The target is a protein from Pseudomonadota that contains a type IV restriction endonuclease Mrr domain. The binder is a helical miniprotein of 84 residues. Every structure and outcome described here is a computer prediction, with no measurement behind it.

Target sequence: MFRGTICSVKPFAYLLRKLNDEVSSEVAAAEEAELLLIEANARLMRLLTWQDFELLVDLVFSSSGWRRVGVVGRTTKMIDLDLVLPTTGERALVQVKARKDNTAVEDYARRFCEANLYDRMFFVWHSGSVDPSAGDHDGIALIGPERLSRMVLDAGLSTWLCEKVS

Starting binder: SILEEIRSLFRQIMATKDPDEKERLKNEALDLVFEVISHGDFSHKKRERLNKLADELEELLDDPNSDDDDIERVFNKIMELMEQ

Predicted complex (target, then binder):
């Protein structure tokens, strides 16, 4: 019986498995950290003044190529932004509120379809415990706290957000 | 005032036995509470405290096993803090 046969058991394939495990573990850690940052940004957004929250929404949409052309409406409870995407000419309406209101969403969506003035509609909010919505359909997007927070991260605005609430 | 409207809605929530009416009143009251927190002239620290209390109130109102005394205590803390 020879020890030499046993010593050759550490082949290149063993090293590849170890590397693959480490890469998988490091990817999983990075994904978990990203989720924690998304959750943290969602909490920070709720600390903004209303004016700074409006600015955050402007910055997020600007990072996606939208240009604000006006404010269609402003009340103590909401603001309606009028946007253009210059690359396509698409028009969008963005309603911004603190908390989601299902009745207002339905009424606003009906007006959006009937007026046929806009190609896209976005509902944006930062607070409240609401069930997940049905998602996008027919040019309408629901951007709640988690989705908005991911958009903030993707726009590179996490540092800006931290500085605004400091 | 909007604070008086919130108080009126809260009294109705606590008095109402119909689950559908209670759900409607709850959503109306919570919408106003979060609007005041977001639009109010509060420091970031005060807004953080109000947000935590409002989240707790929502959780208590959504849980059918909640103690009414706990619900009233959290609501009163919110209103006191808003008025400072």
């Amino acid at each position: 019986m020879f020890r030499g046969t046993i010593c050759s058991v550490k082949p290149f394939a063993y090293l590849l498995r170890k590397l693959n495990d480490e890469v998988s573990s490091e990817v999983a850690a990075a994904e978990e950290a990203e989720l924690l940052l998304i959750e943290a940004n969602a909490r920070l957004m709720r600390l903004l003044t209303w004016q700074d929250f409006e600015l955050l929404v402007d910055l997020v949409f600007s990072s996606s190529g939208w240009r604000r052309v006006g404010v269609v409406g402003r009340t103590t409870k909401m603001i309606d932004l009028d946007l253009v995407l210059p690359t396509t000419g698409e028009r969008a309406l963005v309603q911004v509120k603190a908390r989601k209101d299902n009745t207002a969403v339905e009424d606003y969506a009906r007006r959006f379809c009937e007026a046929n003035l806009y190609d896209r509609m976005f509902f944006v909010w930062h607070s409240g415990s609401v069930d997940p919505s049905a998602g996008d359909h027919d040019g309408i997007a629901l951007i709640g706290p988690e989705r908005l927070s991911r958009m903030v991260l993707d726009a590179g605005l996490s540092t800006w957000l931290c500085e605004k609430v400091s | 005032s909007i604070l008086e409207e919130i108080r009126s809605l809260f009294r109705q929530i606590m008095a109402t036995k119909d689950p559908d009416e209670k759900e409607r009143l709850k959503n109306e009251a919570l919408d106003l509470v979060f609007e005041v927190i977001s639009h109010g002239d509060f420091s970031h620290k005060k807004r953080e405290r109000l947000n935590k209390l409002a989240d707790e109130l929502e959780e208590l109102l959504d849980d059918p096993n909640s103690d009414d005394d706990d619900i009233e205590r959290v609501f009163n803390k919110i209103m006191e803090l808003m008025e400072q």

The site is largely made of loops, including the target's A98 to D101 and H126 to S129, along with the helical residues R46, L47 and W50. The binder's second helix runs past R99 and W50, while its third meets R46, L47 and the target's C-terminal end. Each variant is built on the best design so far and compared with it.

What does F34E do to the second helix, where the binder's F34 rests against the target's R99 and S127? The variant underperforms in silico by a wide margin, and no reliable binding mode emerges. Glutamate could in principle pair with arginine, but this position probably needs the ring's broad surface.

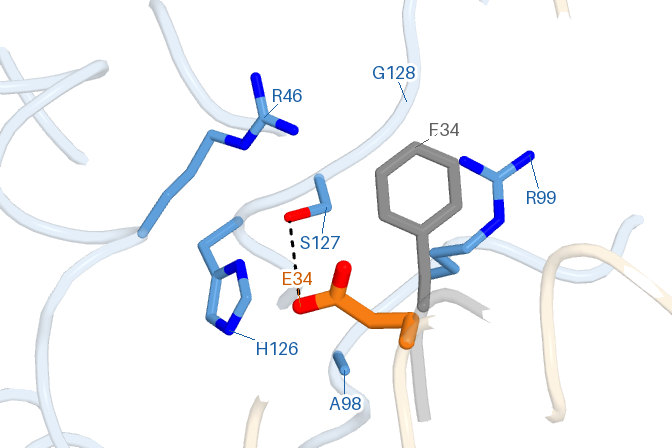
F34E is shown near the target's R99, S127 and G128, with the old side chain gray, the new one orange and target residues blue. Each close-up shows one of several predicted models, with close polar atoms joined by dashes; the description keeps to bonds found in a majority of the models.

How does E48F fare, given that E48 in the third helix touches the target's L47? The result is essentially unchanged. Phenylalanine touches the same leucine and finds no other partner, so extra hydrophobic surface seems to add little here.

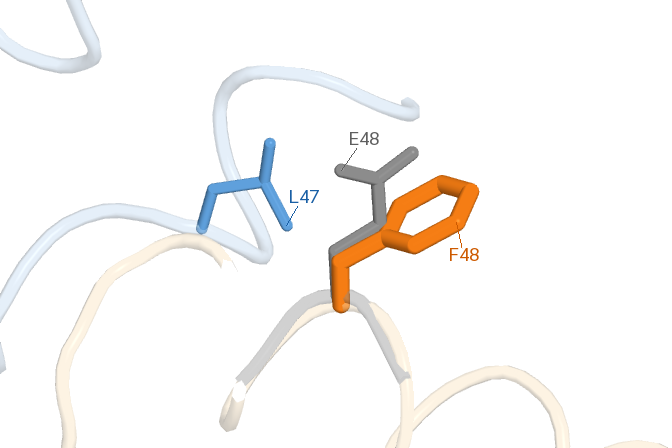
E48F is shown beside the target's L47.

What if D31W and F34L come together? The binder's D31 forms a salt bridge with the target's R99 but lies near the like-charged D101, and F34 covers R99 and S127. The pair is computed to be strongly unfavorable. W31 lies against R99 and L34 keeps the old ring's partners, but the binder's N27, E35 and H39 each lose a contact. Either mutation could be responsible.

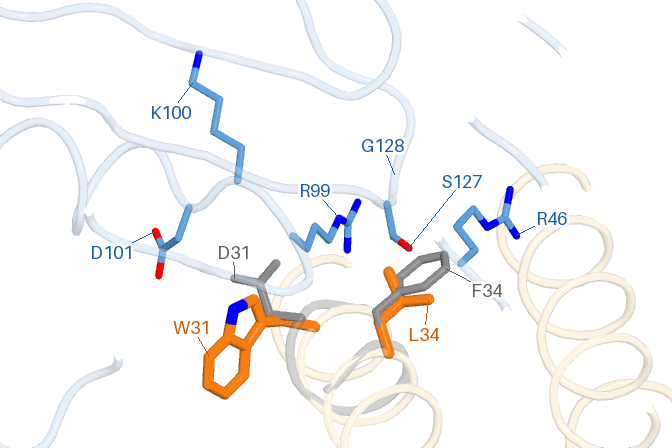
D31W and F34L are shown with the target's R99, D101 and S127.

What comes of E48H with N51D? The binder's E48 touches the target's L47, while N51 leans on R46 and hydrogen bonds to its backbone. This variant is far inferior by the score and has no dependable docked position. Aspartate lacks asparagine's side-chain hydrogen bond donor, which may matter, though the histidine could also contribute.

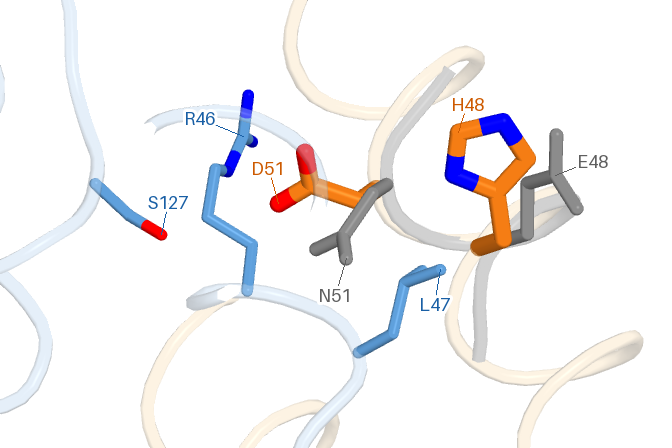
E48H and N51D are overlaid on the earlier pose, near the target's R46 and L47.

How does the interface respond to S38Y, which replaces a second-helix serine that hydrogen bonds to the target's H126? The variant performs about equally in silico. Tyrosine reaches the target's W50, F53, A98 and H126, but the binder's H39 loses its hydrogen bond to W50 and E35 leaves K77. Gains and losses may cancel.

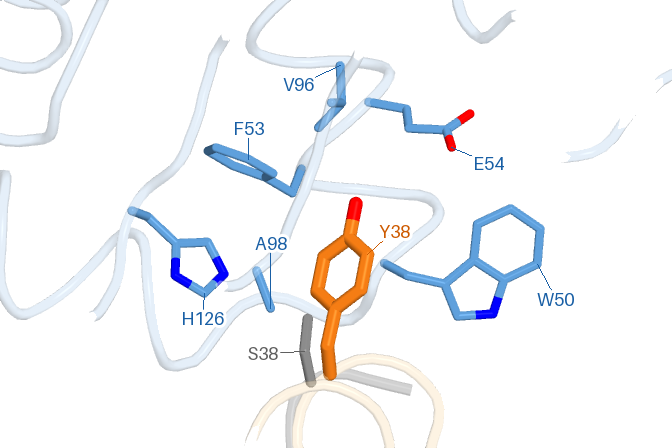
S38Y is shown among the target's W50, F53, A98 and H126.

And S38I, which swaps the same H126 partner for a branched side chain? It is predicted to destabilize the complex greatly. I38 touches the target's W50, A98 and H126 and forms a backbone hydrogen bond with W50. However, the binder's H39 loses its bond to W50, and E58 loses contacts with G128 and S129. Since tyrosine is tolerated, the likely problem is branching close to the backbone rather than size.

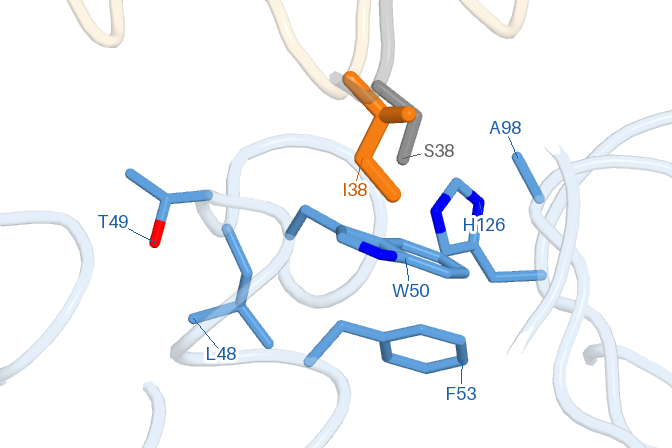
S38I is shown with the target's W50, A98 and H126.

What follows from L30E and E35F, at second-helix positions that touch the target's R99 and K77, respectively? The variant underperforms badly in silico. E30 gains a salt bridge to R99, and F35 touches T76 and K77, so the contacts alone do not explain the drop.

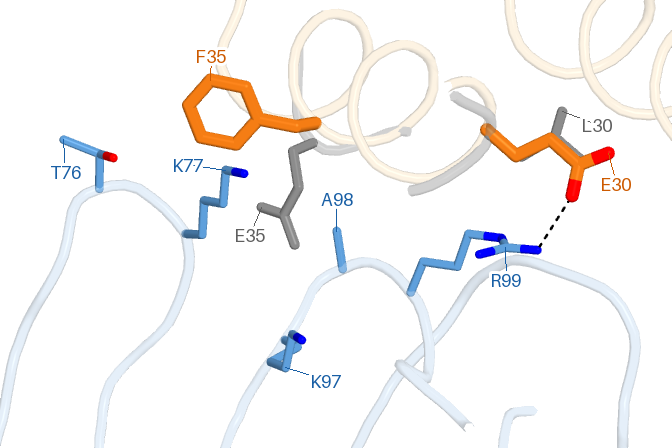
L30E and E35F are shown near the target's T76, K77 and R99.

What about L30D with E58H? The binder's L30 lies against the target's R99, and E58 in the third helix forms a salt bridge with R99, touches G128 and S129, and hydrogen bonds to the S129 backbone. The combination is computed to be highly unfavorable. D30 pairs with R99, but H58 holds no lasting contact, and the binder's N27 and H39 lose hydrogen bonds. One new salt bridge probably cannot replace that network.

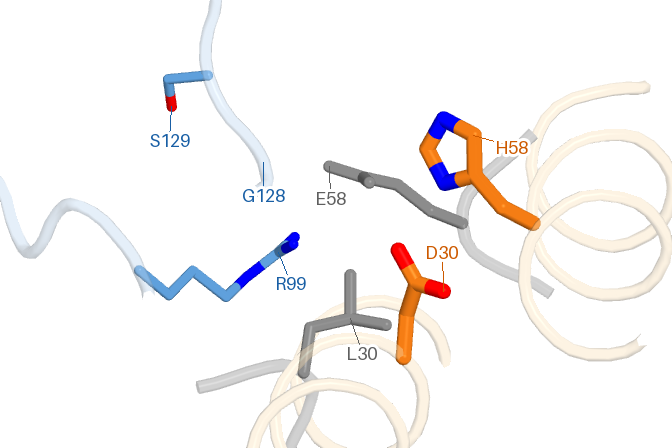
L30D and E58H are shown with the target's R99, G128 and S129.

Where do R47Q and N51Q lead? The binder's R47 and N51 touch and hydrogen bond to the backbone of the target's L47 and R46, respectively. The variant is far inferior by the score, and its placement is uncertain. Bonds to a backbone demand precise reach, which either glutamine may upset.

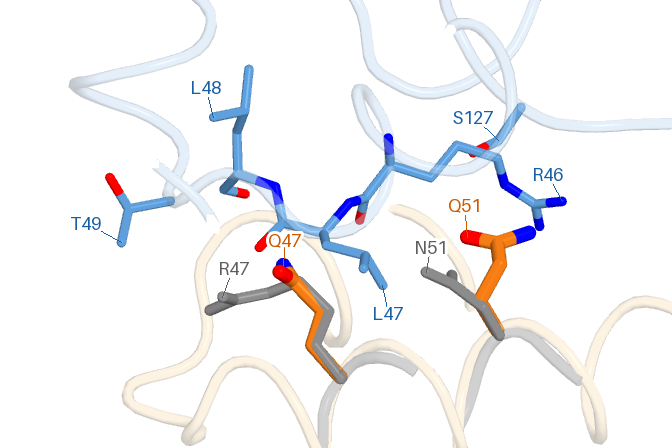
R47Q and N51Q are overlaid on the earlier pose, beside the target's R46 and L47.

How does R47Q behave alongside L30H, changing the binder's contacts with the target's L47 and R99 at once? A large destabilization of the complex is predicted, without a trustworthy binding mode. Weakening two separate parts of the site may be the cause, but the effects cannot be separated.

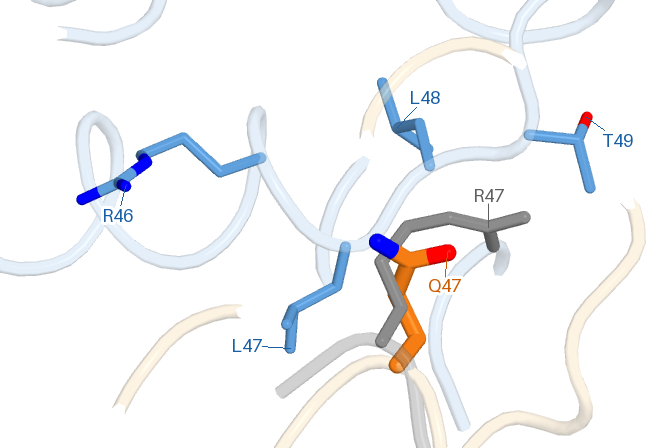
R47Q is overlaid on the earlier pose, near the target's R46, L47 and T49.

What happens with L32F and R47N, where the binder's L32 only grazes the target's K77 and R47 bonds to the L47 backbone? The variant heavily underperforms in silico and finds no convincing position. Losing the long arginine is a common thread in this and the previous two variants, though it is never tested alone.

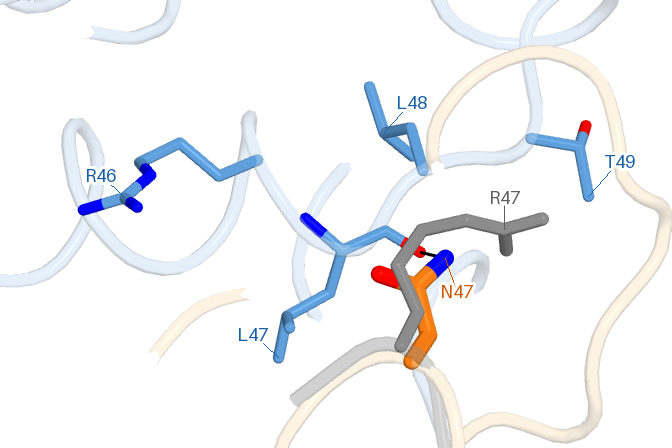
R47N is shown with the target's R46, L47 and T49.

What is the effect of S38A, which removes the hydroxyl that bonds to the target's H126? The mutation is computed to be favorable, and this becomes the best design so far. A38 sits against the target's W50, and the binder's E35 gains a hydrogen bond to the A98 backbone. A compact, helix-friendly methyl group may let the helix settle without the disruption seen with isoleucine.

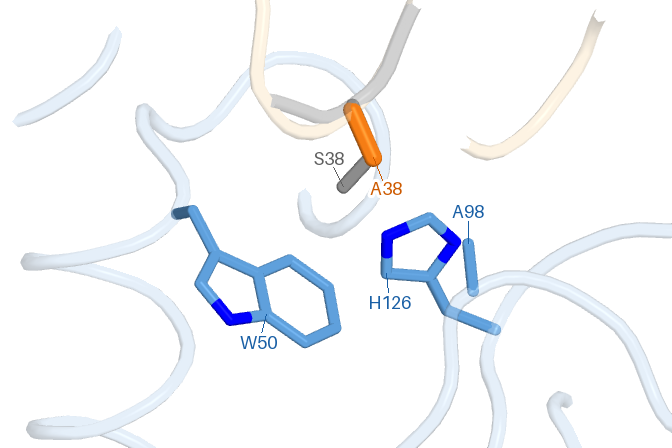
S38A is shown with the target's W50, A98 and H126.

With A38 in place, how do N51E and D55E fare? Both third-helix residues engage the target's R46, N51 through its backbone and D55 through a salt bridge. The variant is much inferior by the score, with no reliable docked arrangement. Extra negative charge near arginine is apparently not enough, perhaps because the longer side chains fit poorly.

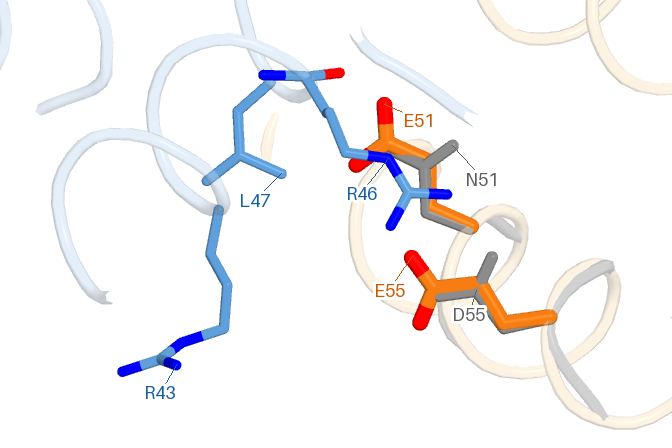
N51E and D55E are overlaid on the earlier pose, near the target's R43, R46 and L47.

What does D31W do alone, replacing the aspartate that pairs with the target's R99 and sits near D101? It is computed to be roughly neutral. W31 touches both and hydrogen bonds to the R99 backbone, perhaps offsetting contacts lost by the binder's N27, E35 and H39. This points to F34L as the likelier culprit in the earlier pair, although that variant still had S38.

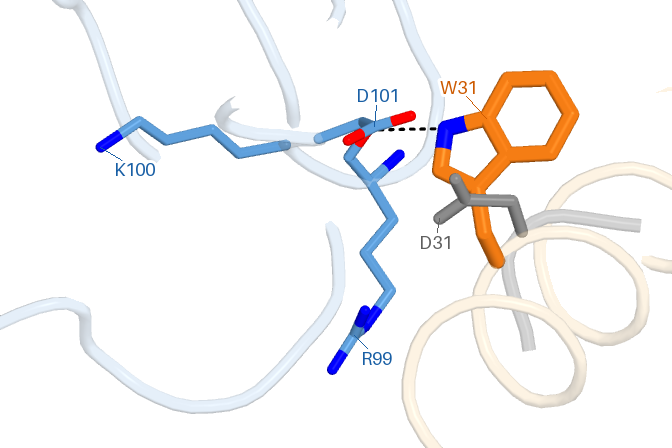
D31W is shown with the target's R99, K100 and D101.

How about D55L, which puts leucine where the binder forms a salt bridge with the target's R46? It is predicted to destabilize the complex severely. L55 touches G128 instead, and the binder's N51 no longer leans on R46. This single mutation suggests that the charge pair matters and helps hold the arginine in place.

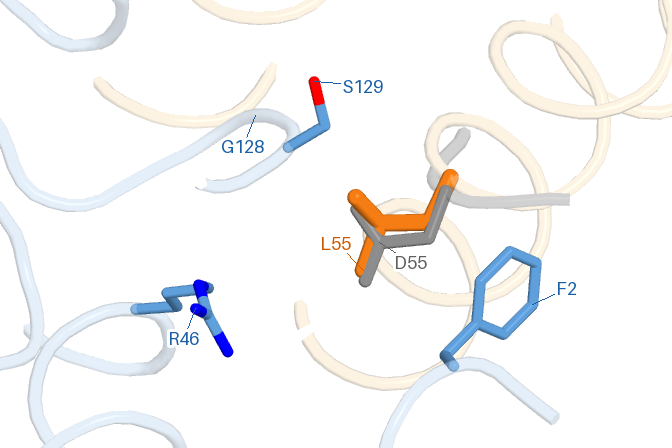
D55L is shown with the target's R46, G128 and S129.

What results from N27G with F34Y, where the binder's N27 hydrogen bonds to the target's R99 and F34 covers R99 and S127? The variant is about level by the score. G27 bonds to R99 through its own backbone, and Y34 also reaches G128, while the binder's E35 and H39 lose contacts with K77 and T76. Keeping an aromatic ring probably preserves the fit.

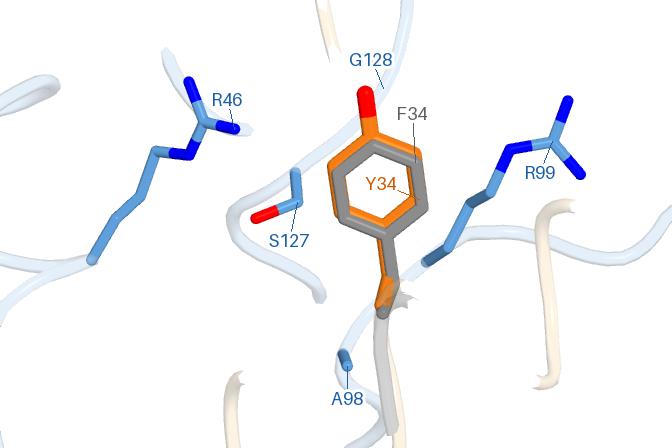
F34Y is shown with the target's R99, S127 and G128.

What if F34Y is paired with D31N, changing both the ring over the target's R99 and S127 and the aspartate between R99 and D101? This variant outperforms the best design so far in silico and replaces it. N31 hydrogen bonds to R99 and touches D101, and Y34 extends to G128, though the K77 and T76 contacts again go. Relieving repulsion with D101 while keeping a bond to R99 is a plausible reason, but neither mutation is tested alone.

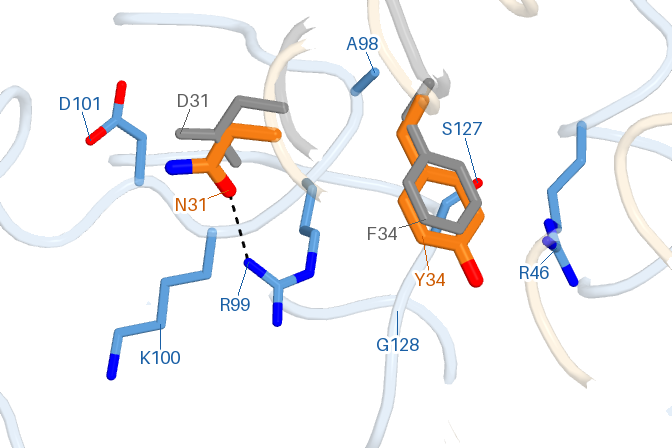
D31N and F34Y are shown with the target's R99, D101, S127 and G128.

The overall best design carries D31N, F34Y and S38A. It is computed to be far more favorable than the start, with a confidently predicted interface.

Final binder: SILEEIRSLFRQIMATKDPDEKERLKNEALNLVYEVIAHGDFSHKKRERLNKLADELEELLDDPNSDDDDIERVFNKIMELMEQ

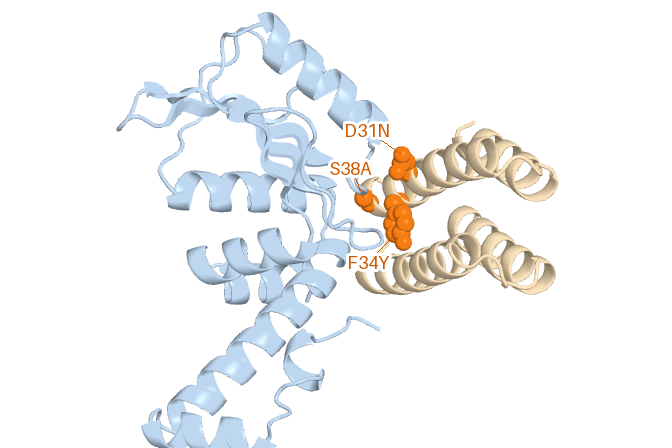
The final complex shows the target in pale blue, the binder in pale orange and the changed side chains as orange spheres.

The predictions favor a binder that surrounds the target's R99, with an aromatic ring at binder position 34, a neutral amide at 31 near the target's D101, and N27, L30 and E58 retained. Against the target's W50, they favor alanine at binder position 38, next to H39. Along the target's R46 and L47, they favor a short acid at binder position 55 and keeping R47 and N51, although the evidence for those two comes only from paired mutations. Position 48 tolerates phenylalanine without benefit.

The predictions argue against glutamate or probably leucine at 34, isoleucine at 38 and leucine at 55. Variants that add acids at 30 or 51 also fare poorly, so a nearby target arginine is not reason enough to add negative charge.